# Fitting a nanobody to the helices and loop of EthD

How does a binder grip a surface where oily and charged groups sit side by side? Our target, the EthD protein from Micrococcales, poses that problem: its helices mix aromatic side chains with acids and an arginine, beside a loop containing prolines and glycine. Every structure and outcome we discuss is a computed prediction, with nothing measured at the bench.

The target sequence, possibly one domain of the protein: MDHASTGLLIVTTTPAPGVSEPDFHRWYDEVHVPELRQRVPGIESVERYRGSDAEHPTRFVAVYRISRPANDVLADMRTPGVPGAAAFVDVAAHPPVIAGFDAIG

The starting nanobody: QVQLVESGGGLVQAEGSLRLSCLVSGDGFRIAILGWYRQAPGKQREFVARILTPSYIKYADSVRGRFTISKDNSKKTLYLQMGSLQPEDTAVYYCRLFRGKSYWGQGTQVTVSS

Modelled complex:
């Protein structure tokens, strides 16, 4: 089997208080994603989107395309490292929402 | 391009103190994972300390309580305050910046005499 089933992780985040949008995006793309890809097998790509809802102007989505079962990827992402996510991501007023999805076939 | 230049090394007596600096050229300093590593003669490079923010700092067990890592975003400078130095702290100390990949300085020699 040369290509495993694919899935998605959909991760919604808001920058932490005091973190500028440019710093949040640079950290996400240049530090967070590279660190995850080094530590977590099966992340094929990451695409990022800005929320279009005027009531949530600083809500951002990362869509991870994965090549392993979503729950396995999620478990590896929770392994401790030098995360720093709480330094850049709001964990109180608008905490992250993470959902995993496996391909239906 | 990112370049790192360490300074502040030298010869110091045991129980003495020394402050290392690492000046970073290029952008991305504020968001990067920054750290200090050291390599004694004949040994592999080992972790000393790292910082992302003042709330996210880690030290090697051998230096905890004696060394303090900090950074100044406006000066793009990473610091290592070393106290209670011992001969076994003798090494070349390297600055590291992680952003996509690791960037390393050339190192600065610290020699602790008894």
């Amino acid at each position: 089997m040369d290509h495993a089933s694919t899935g998605l992780l959909i991760v919604t985040t808001t920058p932490a208080p005091g973190v500028s949008e440019p710093d949040f995006h640079r950290w996400y793309d240049e530090v967070h994603v590279p660190e995850l890809r080094q530590r977590v097998p099966g992340i094929e790509s990451v695409e990022r989107y800005r929320g279009s809802d005027a009531e949530h102007p600083t809500r951002f989505v990362a869509v991870y395309r994965i090549s392993r079962p979503a729950n396995d990827v999620l478990a590896d992402m929770r392994t401790p490292g030098v995360p720093g996510a709480a330094a850049f991501v709001d964990v109180a007023a608008h905490p992250p929402v993470i959902a995993g999805f496996d391909a239906i076939g | 391009q990112v370049q790192l230049v360490e300074s502040g090394g030298g010869l110091v007596q045991a129980e003495g103190s020394l402050r290392l600096s690492c000046l970073v050229s290029g952008d991305g300093f504020r968001i990067a994972i920054l750290g200090w590593y050291r390599q004694a003669p004949g040994k592999q490079r080992e972790f000393v300390a790292r910082i992302l923010t003042p709330s996210y700092i880690k030290y090697a067990d051998s230096v905890r309580g004696r060394f303090t890592i900090s950074k100044d975003n406006s000066k793009k400078t990473l610091y290592l305050q070393m106290g209670s130095l011992q001969p076994e702290d003798t090494a070349v100390y390297y600055c590291r910046l992680f952003r996509g990949k690791s960037y390393w300085g050339q190192g600065t020699q610290v020699t602790v005499s008894s």

Numbering is sequential along each chain, with no antibody scheme. Each candidate is made from the working design, the best so far, and compared with it.

## 1. G28N

We begin in the binder's CDR1, where G28, which only grazes the target's R26, becomes asparagine. Predicted binding is far weaker, and the candidate cannot be placed reliably. So light a contact explains little; perhaps the loop needs glycine's small size or flexibility. G28 stays.

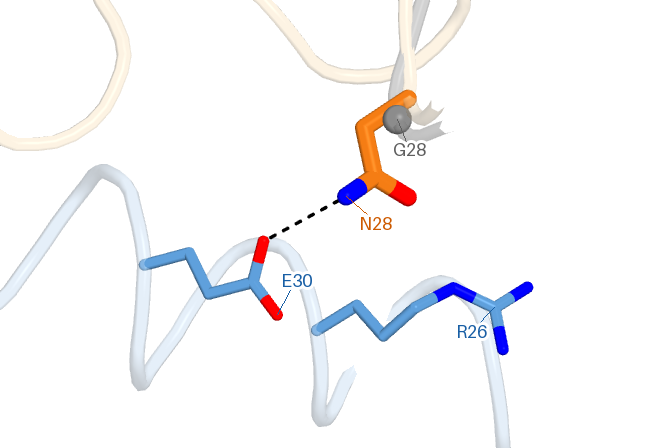
G28N near target R26 and E30, with the old side chain gray, the new one orange and target residues blue. Here and below, any dashes link polar atoms that lie close in one sampled model; the text counts only contacts that most of the models share.

## 2. R50S and L52M

In CDR2, R50 brushes the target's V82 and becomes serine, while L52 rests against target P83, G84 and F88 and becomes methionine. Predicted affinity is about the same. S50 makes no consistent contact, and M52 keeps leucine's partners while reaching target W27. The changes may each be neutral or may cancel, and neither is kept.

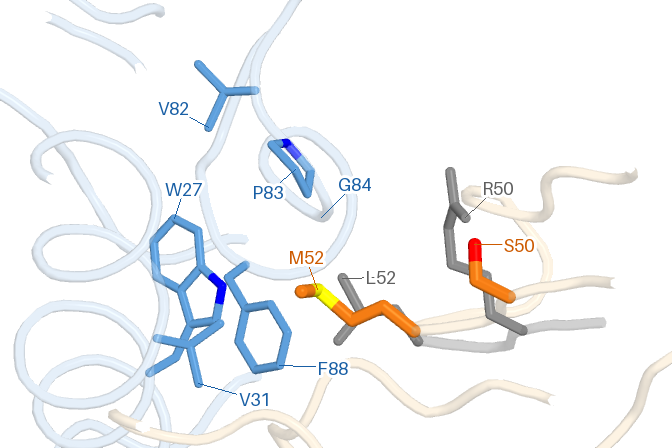
R50S and L52M with target W27, V82, P83, G84 and F88.

## 3. F98E and R99S

In CDR3, F98 becomes glutamate and R99 serine. F98 lies against target P34 and Q38; R99 touches target V31 and forms a salt bridge with E30, close to the target's positive R26. Predicted binding is weaker, with no dependable arrangement of the complex. Lost packing or an unfavorable shift in charge could be responsible, and we drop both changes.

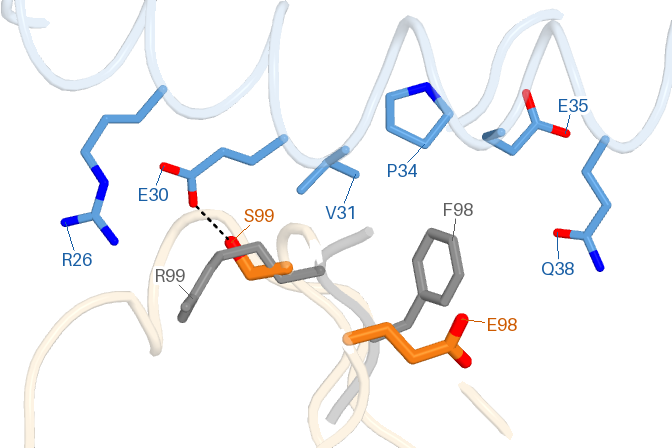
F98E and R99S with target R26, E30, V31, P34, E35 and Q38.

## 4. F98E

Now glutamate alone replaces the binder's ring beside target P34 and Q38. Predicted affinity decreases sharply, and the binding geometry is uncertain. An acid probably fits poorly near the target's E35. The loss exceeds that of the previous pair, hinting that arginine may not be ideal at binder position 99. The working design stands.

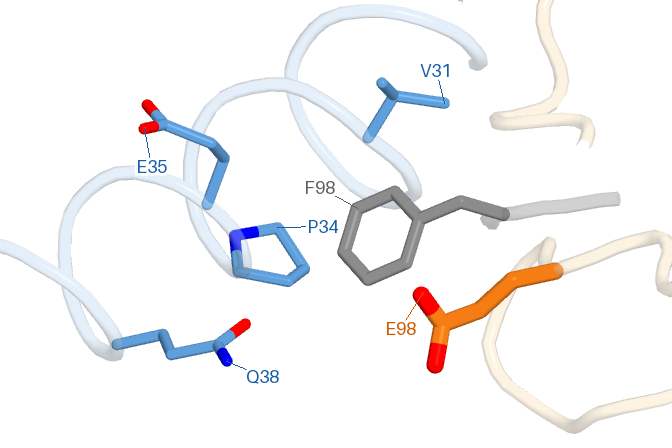
F98E with target V31, P34, E35 and Q38.

## 5. D27S and I31T

Back in CDR1, serine replaces D27, which forms a salt bridge with target R26. Threonine replaces I31, which nestles among target D23, R26, W27 and F88. This candidate is predicted to bind much worse and has no reliable placement. It gives up a charge pair and some hydrophobic surface together, so either could matter. Both are discarded.

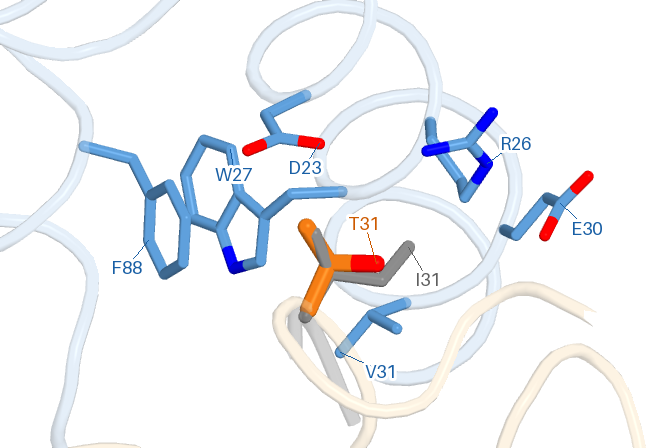
I31T with target D23, R26, W27 and F88.

## 6. Y56E

The binder's Y56, in CDR2, lies across target G84, A86 and A87, and here becomes glutamate. Predicted binding is essentially unchanged. E56 loses the alanine contacts but still touches G84 and hydrogen bonds to its backbone, apparently an even trade. Tyrosine stays in the working design.

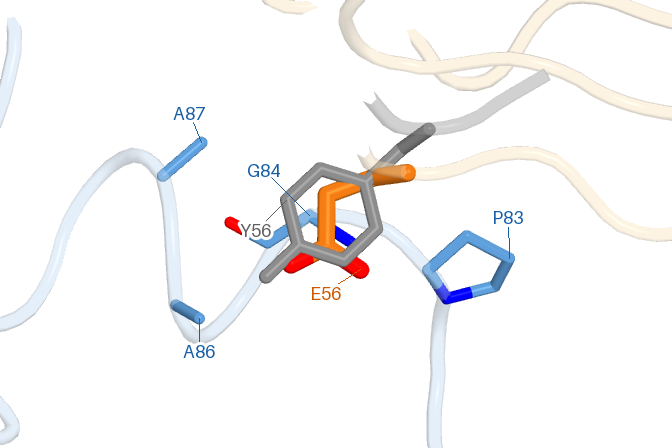
Y56E with target P83, G84, A86 and A87.

## 7. I31D

Aspartate replaces the binder's I31 amid target D23, R26, W27 and F88. Predicted affinity decreases steeply, leaving no trustworthy view of the contacts. The likely cost is stripping water from a charge to set it against two aromatic side chains, which the nearby arginine seems unable to repay. We keep isoleucine.

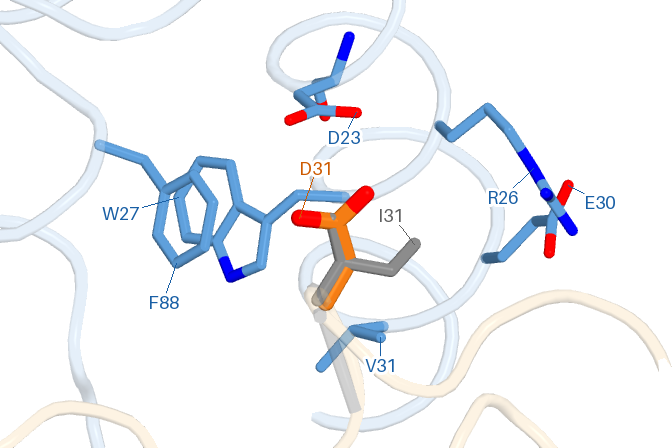
I31D laid onto the earlier design's pose, with target D23, R26, W27 and F88.

## 8. F98S and G100F

Serine replaces the binder's F98, next to target P34 and Q38. Phenylalanine replaces G100, whose backbone hydrogen bonds to the backbone of target E30. Predicted binding is far weaker, and no clear complex emerges. Shrinking position 98 may cost packing, while a ring at 100 may obstruct the close approach of the backbones. Neither is retained.

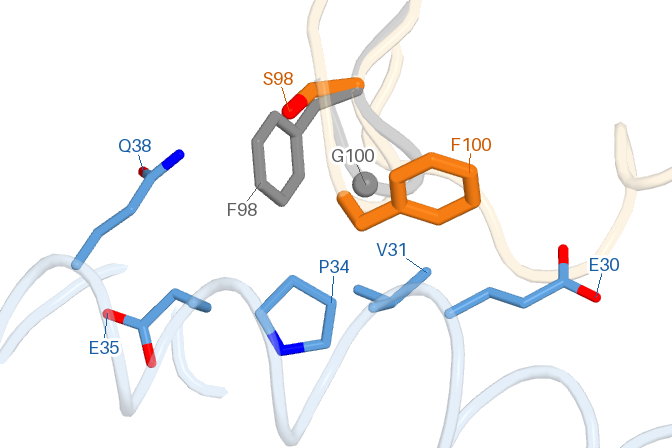
F98S and G100F laid onto the earlier design's pose, with target E30, P34, E35 and Q38.

## 9. R99Y

Tyrosine replaces the binder's R99, which pairs with target E30, touches V31 and sits near R26. The candidate is predicted to bind better and becomes the working design. Y99 still lies against E30 and V31, without the salt bridge. Plausibly, a neutral ring preserves the packing while relieving repulsion from R26, although the binder's R30 now sits near that same target charge.

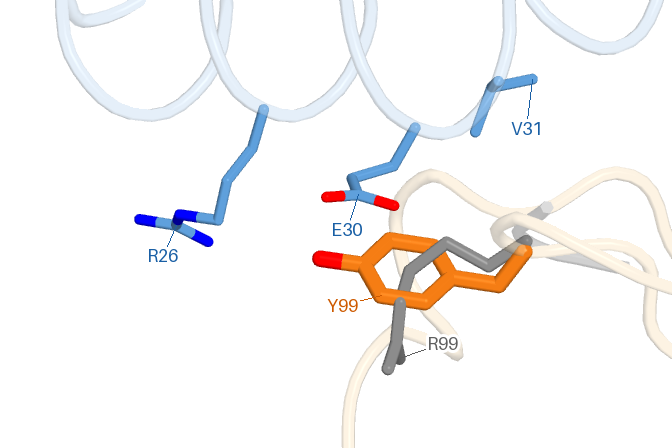
R99Y with target R26, E30 and V31.

## 10. L52V

The binder's L52, now touching target G84 and F88, is shortened to valine. Predicted affinity increases, and we carry V52 forward. Its partners are the same, so the contacts do not explain the gain. A compact, less flexible side chain may simply fit more easily.

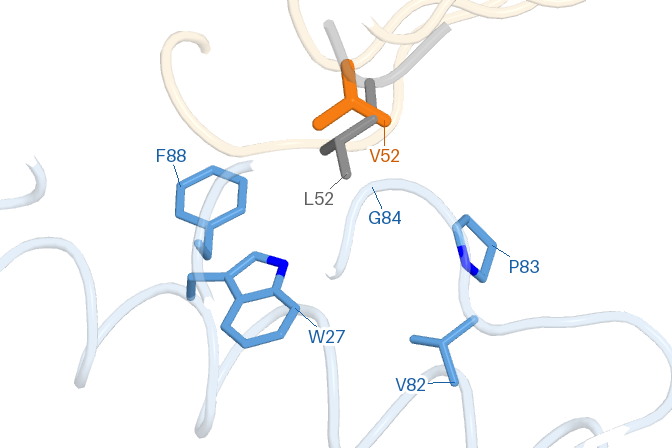
L52V with target W27, V82, P83, G84 and F88.

## 11. S102N

Further along CDR3, S102 has no lasting contact with the target and becomes asparagine. Predicted binding holds about level. N102 finds no regular partner either, so this looks like an exchange of polar groups facing water. Serine remains.

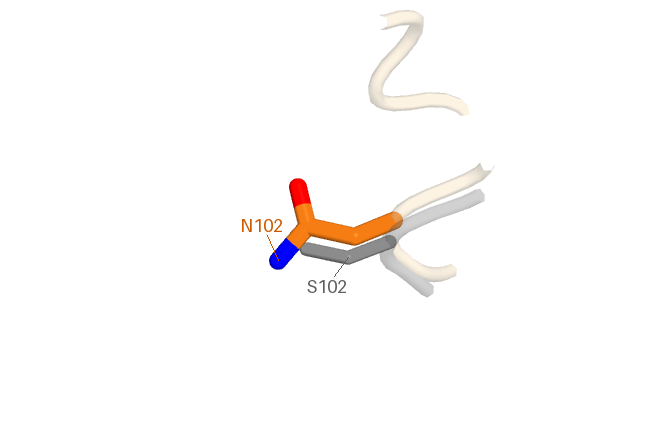
S102N, with no target residue close enough to be drawn.

## 12. I31D and Y99I

The binder's I31, against target R26, W27 and F88, becomes aspartate, while Y99, against target E30 and V31, becomes isoleucine. The pair is predicted to bind far worse, and its position on the target is unresolved. I31D was very damaging alone and could account for this, so we learn little about I99. We keep neither.

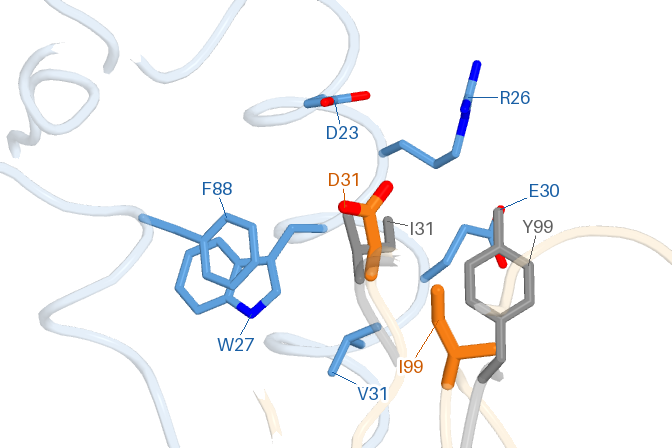
I31D and Y99I laid onto the earlier design's pose, with target R26, W27, E30, V31 and F88.

## 13. Y56D and F98L

Aspartate replaces the binder's Y56, which covers target G84, A86 and A87. Leucine replaces F98, which now contacts target V31, P34, E35 and Q38. Predicted binding is stronger, and both changes enter the working design.

D56 hydrogen bonds to the backbone of target G84, and L98 leans on target E35. Elsewhere, the binder's I33 gains contact with E35, and its R96 and S102 hydrogen bond to target Q38. A smaller hydrophobic residue at 98 may let these neighbors settle closer, but we cannot credit either change alone.

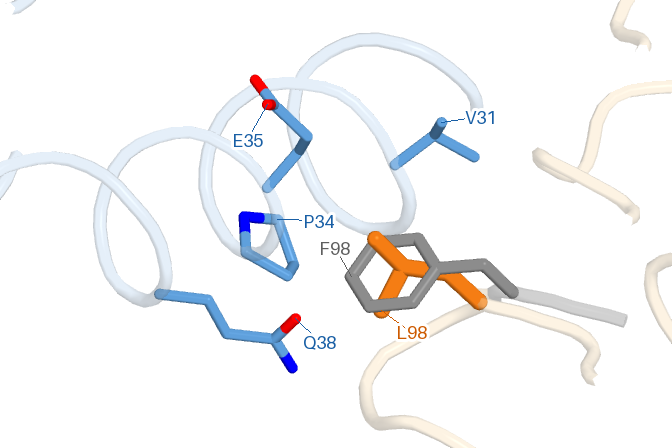
F98L with target V31, P34, E35 and Q38.

## 14. L98Y and Y99Q

The binder's L98, beside target E35, becomes tyrosine, and Y99, now against target R26 and E30, becomes glutamine. Predicted affinity decreases greatly, so the pair is set aside.

Yet the new contacts look attractive. Y98 touches target E35 and hydrogen bonds to its backbone and to Q38, while Q99 hydrogen bonds to target E30. Binder D27, I31 and T53 regain target R26, D23 and A87, respectively. However, binder I33, R50 and R96 lose target E35, P83 and Q38. The interface seems to shift, and the new hydrogen bonds may not repay the lost packing and the cost of displacing water.

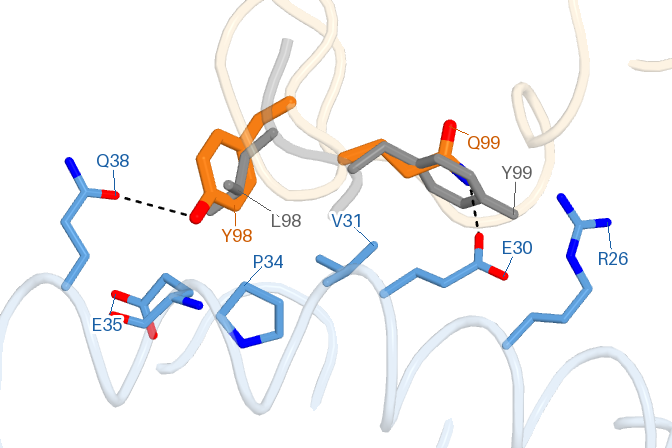
L98Y and Y99Q with target R26, E30, E35 and Q38.

## 15. V52L and G100F

The binder's V52, now against target P83 and G84, returns to leucine, and phenylalanine replaces G100, the backbone partner of target E30. Predicted binding is much weaker, with no credible placement, and both changes are dropped. Undoing valine probably costs something. G100F has now appeared in two large losses, which suggests crowding, though neither candidate isolates it.

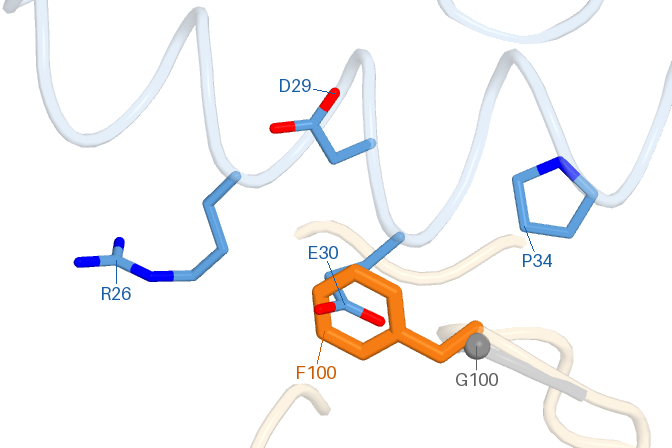
G100F laid onto the earlier design's pose, with target R26, D29, E30 and P34.

## 16. Y99F

This change removes the hydroxyl from the binder's Y99, which rests on target R26 and E30. Predicted affinity is about unchanged. F99 touches target E30 and V31, and binder D27 regains its salt bridge with target R26. The ring seems to matter more than the hydroxyl. We stay with tyrosine.

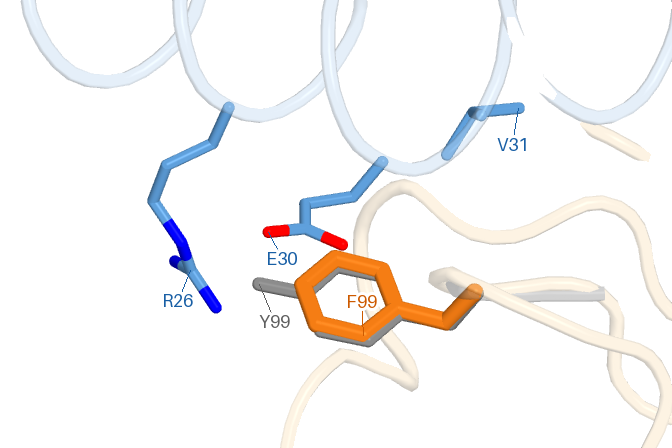
Y99F with target R26, E30 and V31.

## 17. A32T

In CDR1, A32 just skims the target's V31 and becomes threonine. The candidate is predicted to bind far worse and has no well-defined binding position. The contacts offer little explanation, though a branched side chain might disturb the binder's adjacent I31 and I33. Alanine stays.

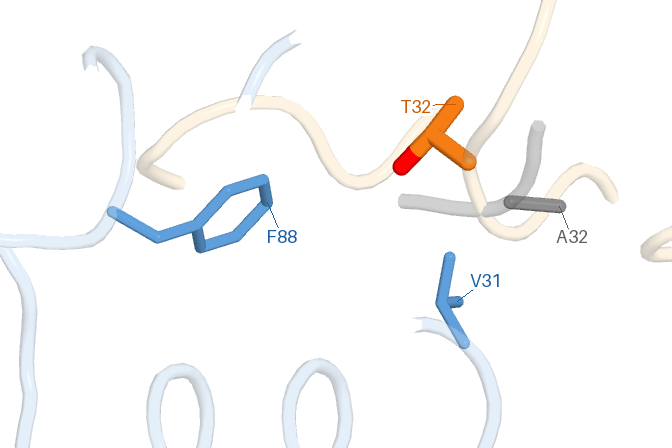
A32T with target V31 and F88.

## What this target wants

The best design overall is candidate 13, carrying L52V, Y56D, F98L and R99Y. Its predicted binding is far stronger than the starting nanobody's, and its interface is modelled with confidence.

Its sequence: QVQLVESGGGLVQAEGSLRLSCLVSGDGFRIAILGWYRQAPGKQREFVARIVTPSDIKYADSVRGRFTISKDNSKKTLYLQMGSLQPEDTAVYYCRLLYGKSYWGQGTQVTVSS

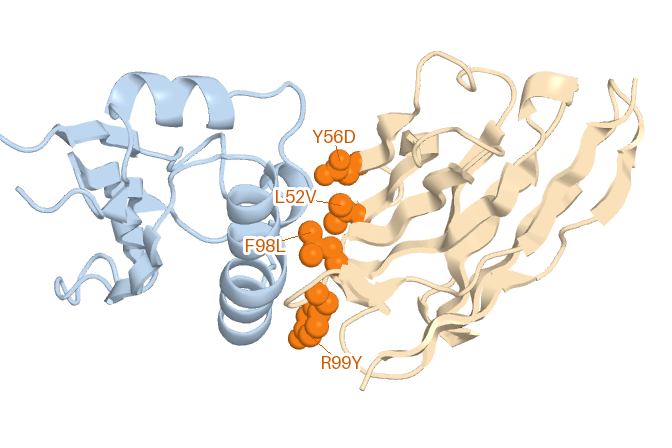
The whole final complex, with the target pale blue, the binder pale orange and side chains that differ from the start as orange spheres.

The predictions favor a hydrophobic center, with binder I31 against target R26, W27 and F88, and I33 against target V31, E35 and P83. Beside it, binder R30 forms a salt bridge with target D23. In CDR2, they favor compact valine at 52 against target P83 and G84, with binder R50 also touching P83. Position 56 is more tolerant, accepting tyrosine or an acid that hydrogen bonds to the backbone of target G84.

In CDR3, they favor a neutral aromatic ring at 99 against target E30, and glycine at 100 bonded to that residue's backbone. Position 98 appears to suit a hydrophobic side chain. The best design has leucine there, introduced together with D56, while binder R96 and S102 reach target Q38.

The predictions argue against an acid at binder position 31 or 98, against enlarging G28 or A32, and, less certainly, against bulk at 100. They also counsel care in reading contacts: new hydrogen bonds can accompany weaker predicted binding, and a small residue that hardly meets the target may still need to stay small.